Mutating a nanobody against a Pectobacterium parmentieri acetyltransferase

The target is an acetyltransferase from Pectobacterium parmentieri: MLSYGRTYITCESTGQAIGFIYLHDGHMEALFIYPDYHGQGVGKALVKIALSQYSRLTTDVNEQNTQAVGFYERIGFERVGRSEVDSQGRPYPLIHLRFRQH

The starting nanobody, numbered sequentially rather than by an antibody scheme: EVQLVESGGRLVRTGGSLRLSCAASGRTFSIVFVGWFRQAPGKEREVVAAISWREGNTWHADFVKGRFTISRDNAKNTVYLQMNSLKPEDTAVYYCAAIVSGNSGFNGFPYWGQGTQVTVSS

Predicted starting complex, target first:
């Protein structure tokens, strides 16, 4: 059951959930792919489903997670900001990303 | 800052049951997901189950479906892993980990507990 403003989407292979995405009001709070399924387009598929439901999609990722930054930029997200610390106050900068609109 | 402490790991016989606890403290309002992971000697860490903090939506890896159940008790800020029909191959250090709001890191649970040892004997 989805609560108002929150969306939980899974991706399955042969009846097995292999990844999930969690959103709150168009902001991606979590994207996780089971490690055996990395590199198979699961992350892109989950984001694509989210984009079919939300015209404005945002997320935040650690700047040092260059794989994630690159992934989001390749599928159409652009950097719209940067914070010096993460949400818990640790010195791990966040890149703020938003899906590019027309 | 979010802190996670696992407990409940011990030695059990094959076919036995065990419940692990993951107590969360600190900025628990920021938690979005909690997951259970395990790491056996000489193996890579693997995800076992996950639960969304507010909604209680669950996910279980296929290798534990029908045997393990993740659950939560919001009043105690605690997530559980009920493990039934235990096998020797379930022997591992079990960790809980969290995803918090404001960091949706691709393929990551950035906050981890210290782990609790589960040993399943023949």
């Amino acid at each position: 059951m989805l609560s108002y403003g929150r969306t939980y989407i899974t991706c399955e292979s042969t009846g097995q959930a292999i990844g999930f995405i969690y959103l709150h009001d168009g902001h991606m709070e979590a994207l996780f792919i089971y490690p055996d399924y990395h590199g198979q387009g699961v992350g892109k598929a989950l984001v694509k489903i989210a984009l079919s439901q939300y015209s404005r999609l945002t997320t935040d990722v650690n700047e040092q997670n260059t794989q994630a930054v690159g992934f989001y930029e390749r599928i159409g997200f652009e950097r719209v900001g940067r914070s010096e610390v993460d949400s818990q106050g640790r010195p791990y900068p966040l890149i703020h990303l938003r899906f590019r609109q027309h | 800052e979010v802190q996670l402490v696992e407990s409940g790991g011990r030695l059990v016989r094959t076919g036995g049951s065990l419940r692990l606890s993951c107590a969360a403290s600190g900025r628990t309002f920021s938690i979005v997901f909690v997951g259970w992971f395990r790491q056996a000697p000489g193996k890579e860490r693997e995800v076992v189950a996950a639960i969304s903090w507010r909604e209680g939506n669950t996910w279980h890896a296929d290798f534990v479906k029908g045997r393990f159940t993740i659950s939560r008790d919001n009043a105690k800020n605690t997530v559980y892993l009920q493990m039934n029909s235990l096998k020797p191959e379930d022997t591992a250090v079990y960790y809980c980990a969290a995803i918090v709001s404001g960091n949706s890191g691709f393929n990551g649970f950035p906050y981890w507990g210290q782990g609790t040892q589960v040993t399943v004997s023949s």

All structures and binding effects here are computed predictions, not measurements.

1. The Ser101 to Arg variant is predicted to bring no real gain or loss. This CDR3 position keeps its backbone hydrogen bond to target Ser87, and the longer side chain reaches target Tyr22 and Glu29. Binder Phe33 and Val32 give up contacts with those same residues, so the changes may cancel. The starting design remains the running best.

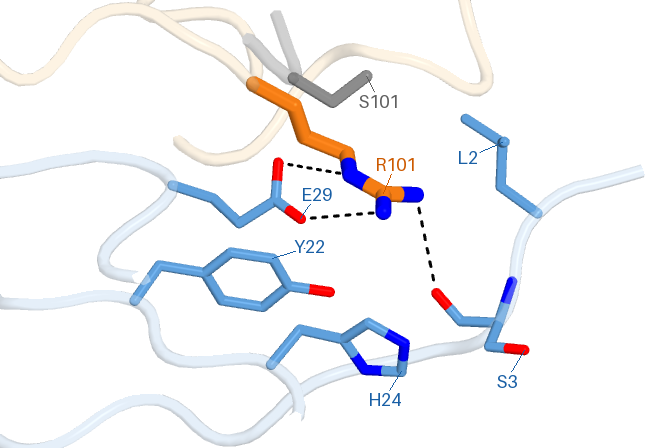
Ser101 to Arg, with the old side chain gray, the new one orange and target residues, including Tyr22 and Glu29, blue. Only one of the repeated predictions is pictured each time, with dashes for its possible hydrogen bonds; a bond that most other predictions lack is treated as absent in the text.

2. The binder bearing Arg27 to Ser, Ser104 to Leu and Gly105 to Gln is predicted to engage far less tightly than the running best. Originally, Arg27 rests against target Gln88, Gly105 grazes target Leu31, and Ser104 hydrogen bonds to target Met28, Thr59 and Asp60. Leucine lacks serine's hydroxyl, but the variant has no reliable placement on the target, and no single mutation can be blamed. None is kept.

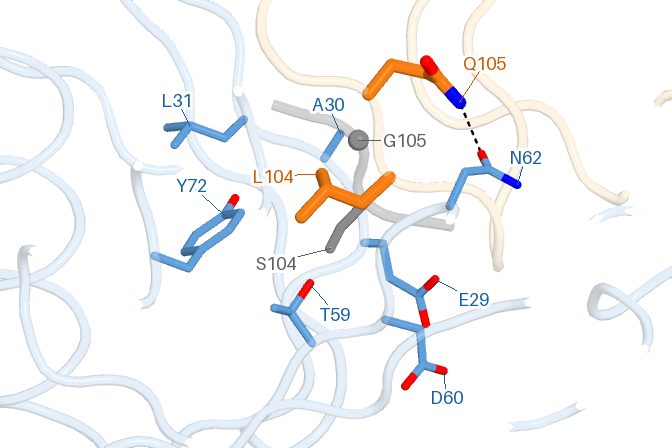
Ser104 to Leu and Gly105 to Gln near target Leu31, Thr59 and Asp60.

3. For Ser30 to Asn, Glu55 to Asn and Gly105 to Met, the computed call is strongly unfavorable, and no dependable complex emerges. In the running best, Ser30 hydrogen bonds to target Gln88 and Glu55 forms a salt bridge with target Arg6. Removing that charge or crowding CDR3 near target Leu31 could be responsible. The starting design stays.

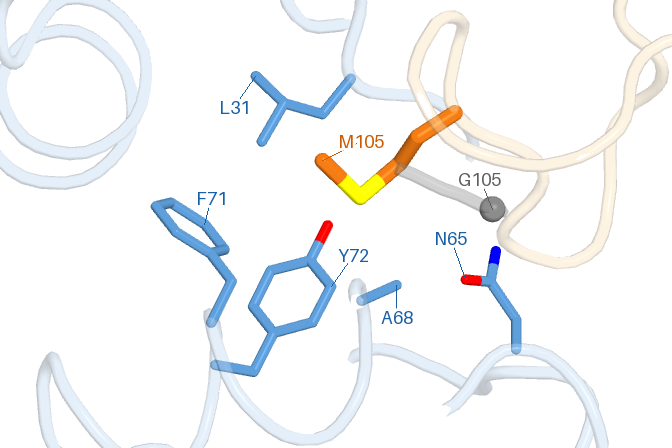
Gly105 to Met near target Leu31, Ala68 and Tyr72.

4. The variant with Phe33 to Leu, Asn103 to Gln and Phe106 to Glu shows improved predicted binding, in a shifted pose. In CDR1, Leu33 covers the same target residues as phenylalanine: Tyr8, Phe20, Tyr22 and Ala30. In CDR3, Gln103 loses a hydrogen bond to target Asn62. Where Phe106 lay against target Leu31, Ile33, Ala68 and Phe71, Glu106 keeps Phe71 and hydrogen bonds to target His38 and the Gly39 backbone. This polar anchoring may help, though its share is not isolated. All three mutations carry forward.

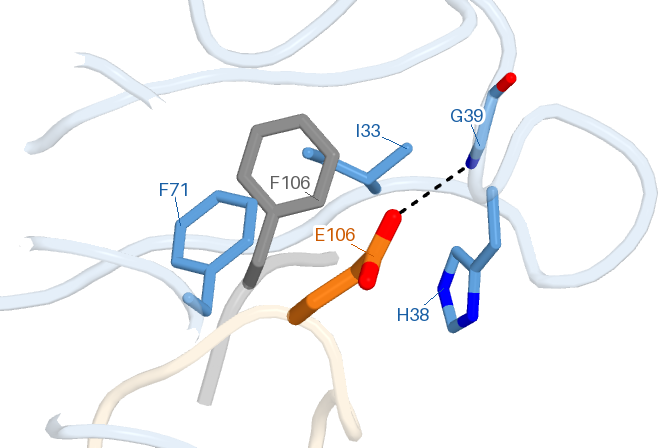
Phe106 to Glu near target His38, Gly39 and Phe71, with the old binder laid onto the new pose.

5. Modeling suggests that, with Asn57 to Ser and Gly105 to Val, the binder loses a great deal of affinity. In CDR2, the shorter Ser57 keeps a backbone hydrogen bond to target Tyr8 but lacks asparagine's bonds to target Ser3 and Tyr22. Val105 presses on target Ala68, while its neighbors lose bonds to the backbone of target Leu31 and Gly39, possibly because the loop is displaced. Neither mutation is kept.

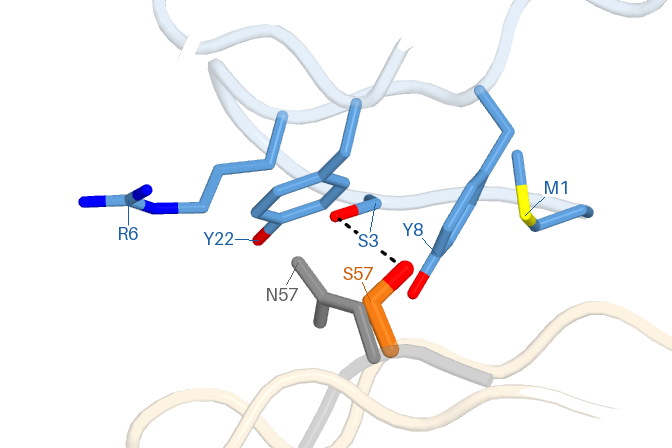
Asn57 to Ser near target Ser3, Tyr8 and Tyr22.

6. Under Leu33 to Thr and Trp59 to Asn, predicted binding is far worse, with no trustworthy pose. Leu33 normally covers the target's aromatic patch, while Trp59 in CDR2 lies against target Tyr8 and Ala17 and hydrogen bonds to Thr10. Smaller polar side chains probably cover this surface poorly. Both mutations are dropped.

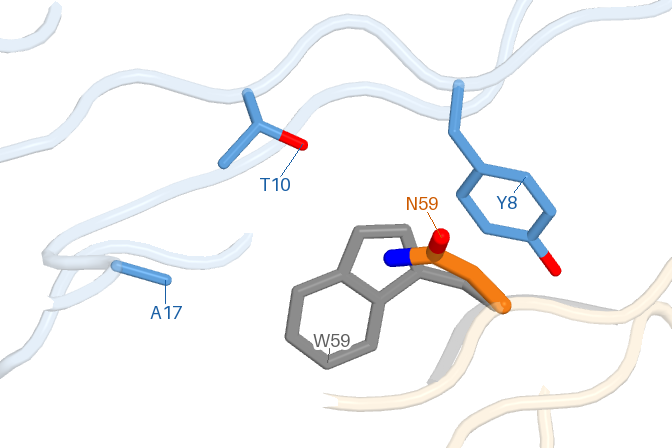
Trp59 to Asn near target Tyr8, Thr10 and Ala17, with the variant laid onto the earlier pose.

7. The Ser101 to Arg variant, now made on the current running best, is predicted to bind about equally well. In this pose, serine and arginine alike only brush target Asn62 and Ser87, so the added charge apparently finds no partner. Ser101 stays.

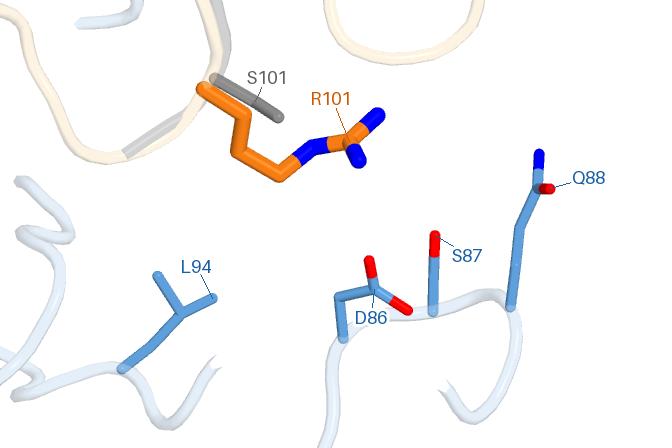
Ser101 to Arg near target Asp86, Ser87 and Gln88.

8. The binder bearing Ser104 to Tyr is expected to engage far less tightly than the running best. Ser104 sits against target Ala30 and hydrogen bonds to the target's Leu31 backbone and Tyr72. The variant cannot be placed reliably, which suggests that a rigid aromatic ring is too bulky for this close approach. Serine is retained.

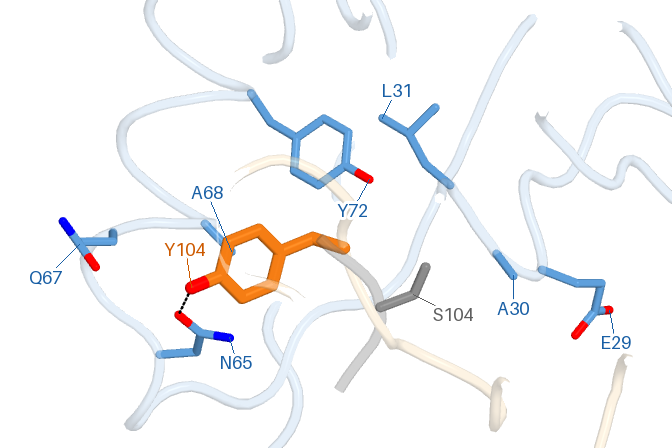
Ser104 to Tyr near target Ala30, Leu31 and Tyr72.

9. For Asn57 to Asp and Val100 to Leu, the computed call is favorable. Asp57 keeps the hydrogen bonds to target Tyr8 and Tyr22, loses the one to Ser3, and takes over the salt bridge to target Arg6 from binder Glu55. Position 100 in CDR3 has no stable target contact before or after. Aspartate, which adds charge with little change of shape, is therefore the likelier contributor. Both mutations carry forward.

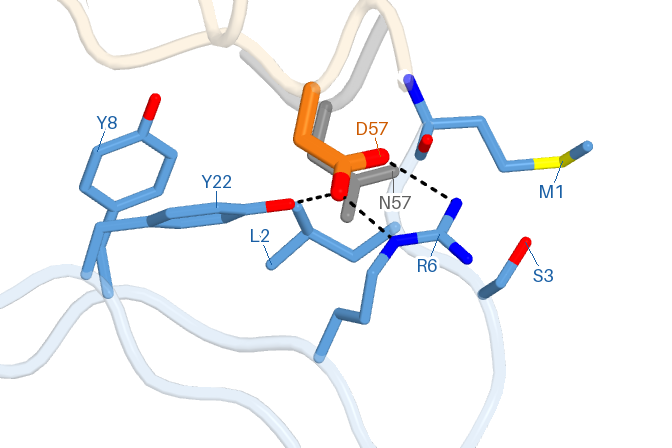
Asn57 to Asp near target Arg6, Tyr8 and Tyr22.

10. The variant with Glu55 to Gly and Glu106 to Arg shows greatly reduced predicted binding. Gly55 loses contact with target Arg6. Arg106 still lies against target His38 and Phe71, but it loses the Gly39 hydrogen bond and brings positive charge near target Arg74. Repulsion is a plausible cause, as is a looser CDR2. Neither mutation is kept.

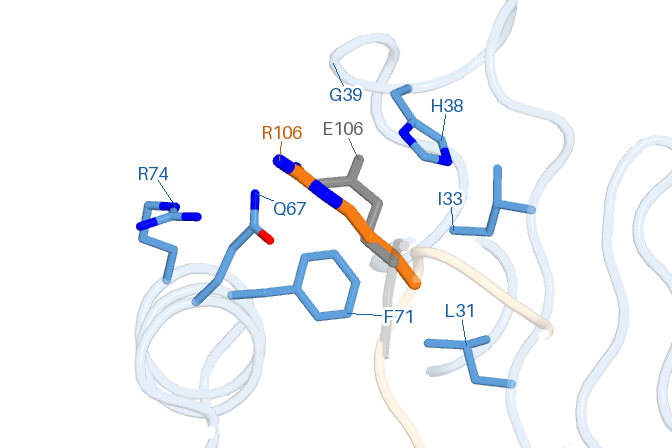
Glu106 to Arg near target His38, Gly39 and Arg74.

11. Modeling suggests that, with Val32 to His, Ala50 to Leu and Ser104 to Met, the binder loses affinity. His32 adds a hydrogen bond to target Glu29, and Leu50 fills in against target Tyr8 and Phe20. However, Met104 lacks serine's bonds to target Leu31 and Tyr72, and the salt bridge to target Arg6 and hydrogen bond to target Thr10 also disappear. These losses seem to outweigh the extra packing, and the variant is dropped.

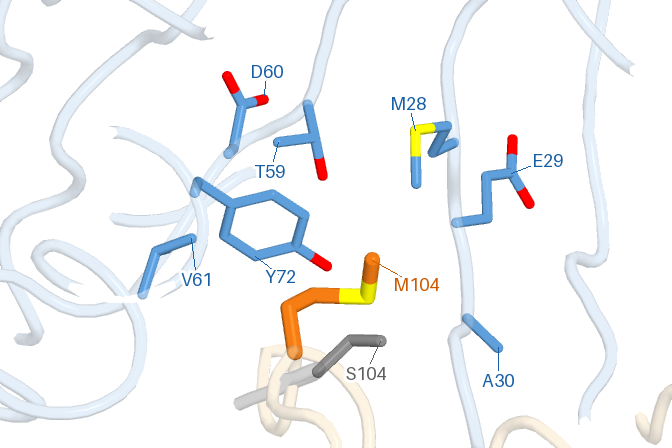
Ser104 to Met near target Glu29, Ala30 and Tyr72.

12. Under Ser101 to Asn, predicted binding is essentially unaffected. Asparagine skims target Asn62 and Ser87 as serine does, and just reaches Leu94, consistent with a position that contributes little. The running best stands.

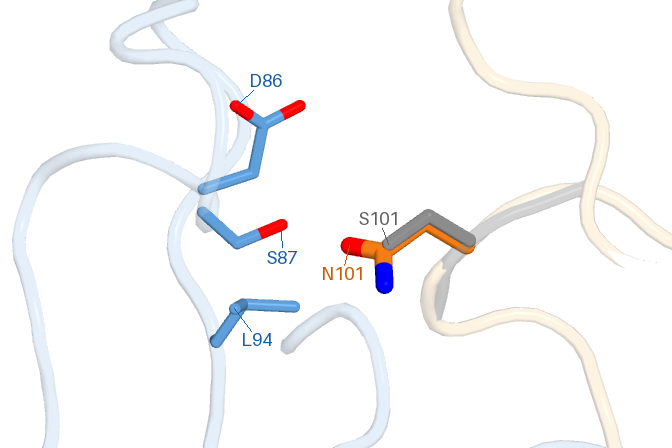
Ser101 to Asn near target Asp86, Ser87 and Leu94.

13. The Phe109 to Ile variant is one to drop, as it is predicted to bind far worse. Phe109 in CDR3 rests on target Phe32, whereas isoleucine makes no lasting contact. Binder Val47 also leaves that ring, and binder Trp59 loses target Thr10 and Phe20. Being hydrophobic is apparently not enough here: the reach and flat face of phenylalanine may support the surrounding interface.

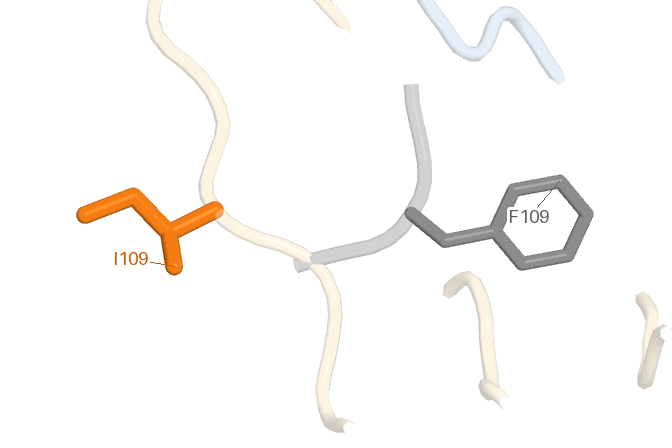
Phe109 to Ile, with the old binder laid onto the new pose and no target residue close enough to draw.

14. The binder bearing Ser30 to Asn and Asp57 to Phe is predicted to engage less tightly than the running best. Asn30 loses the CDR1 hydrogen bond to target Gln88. Phe57 still touches target Arg6 and Tyr22 but cannot make aspartate's salt bridge or side-chain hydrogen bond. Binder Glu55 pairs with Arg6 again, seemingly without making up the difference. Both mutations are discarded.

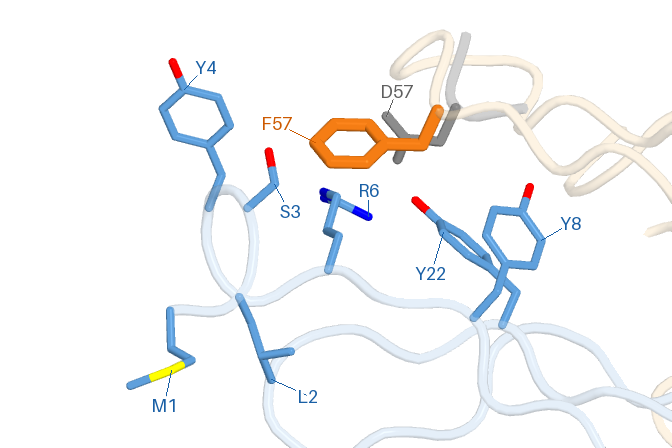
Asp57 to Phe near target Arg6, Tyr8 and Tyr22.

15. For Asp57 to Asn, Leu100 to Val and Glu106 to Phe, all returns to starting residues, the computed call is strongly unfavorable. The pose shifts, and Asn57 is left merely grazing target Tyr8. Phe106 settles against target Leu31, Ile33, Gln67 and Phe71 without the bonds to His38 and Gly39. This supports a role for the two acidic residues without separating them. The running best is unchanged.

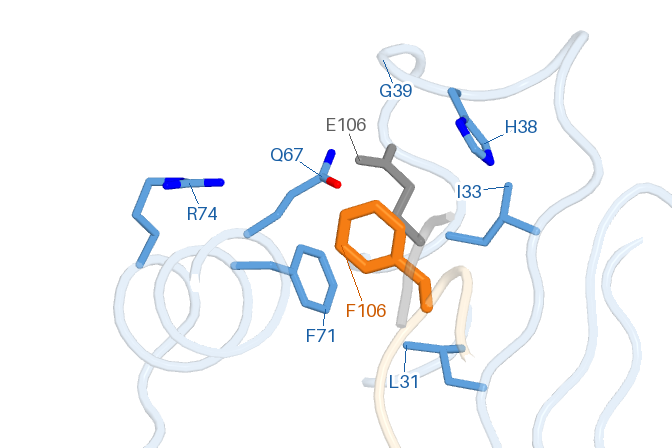
Glu106 to Phe near target Leu31, Ile33, His38 and Phe71.

16. The Gly105 to Pro variant shows sharply reduced predicted binding. Glycine makes only glancing contact, while proline nestles against target Leu31, Ile33, Phe71 and Tyr72. Yet binder Ser104 loses its bond to target Leu31, and binder Val47 and Trp59 come away from target Phe32 and Phe20, respectively. The loop probably needs glycine's small size or backbone freedom, and Gly105 stays.

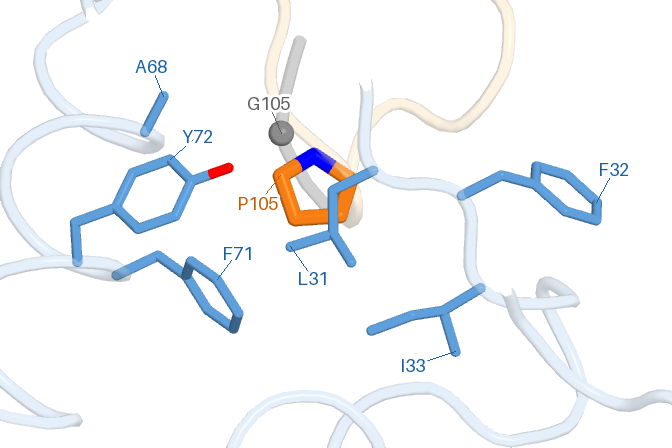
Gly105 to Pro near target Leu31, Ile33, Phe71 and Tyr72.

17. Modeling suggests that, with Pro110 to Lys, the binder gains affinity. Neither residue holds a target contact at this CDR3 position, so direct contacts do not explain the result. Elsewhere, binder Leu33, Ser104 and Glu106 gain packing against target Tyr22, Tyr72 and Ile33, respectively, although Ser104 loses its bond to target Leu31. Removing proline may let the loop settle differently. Lys110 is kept.

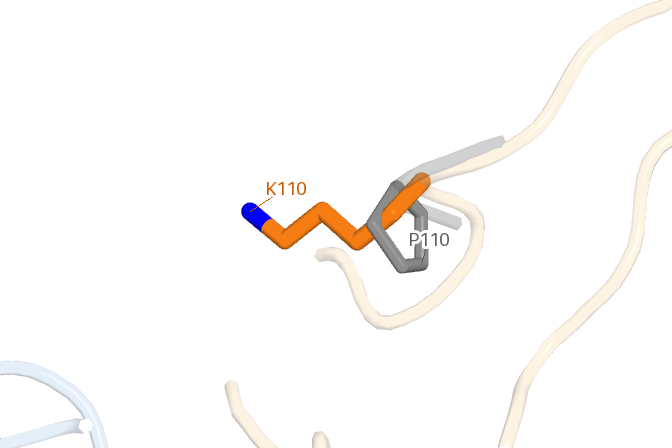
Pro110 to Lys, with no target residue close enough to draw.

The overall best design combines Phe33 to Leu, Asn57 to Asp, Val100 to Leu, Asn103 to Gln, Phe106 to Glu and Pro110 to Lys. It has a confidently modeled interface and is predicted to bind far better than the start.

Final sequence: EVQLVESGGRLVRTGGSLRLSCAASGRTFSIVLVGWFRQAPGKEREVVAAISWREGDTWHADFVKGRFTISRDNAKNTVYLQMNSLKPEDTAVYYCAAILSGQSGENGFKYWGQGTQVTVSS

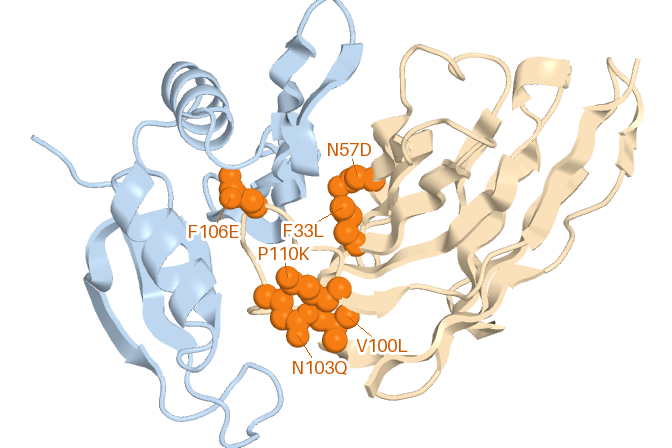
The final complex, with the target pale blue, the binder pale orange and side chains that differ from the start as orange spheres.

The predictions favor a binder that covers the target's aromatic surface with substantial hydrophobic side chains: Leu33 and Trp59 over target Tyr8 and Phe20, and Phe109, with framework Phe37 and Val47, around target Phe32. They also favor two acidic anchors, Asp57 at target Arg6 and Tyr22, and Glu106 at target His38 and Gly39. The evidence for binder positions 33, 57, 59 and 106 comes only from combined mutations.

In CDR3, the predictions favor small residues at Ser104 and Gly105 and lysine over proline at 110, while position 101 tolerates both substitutions tried. They argue against bulk at 104 or 105, positive charge at 106, loss of the acid at 57 and replacement of the ring at 109 with a shorter side chain. Extra packing at one position is a poor guide when it comes at the cost of established contacts elsewhere.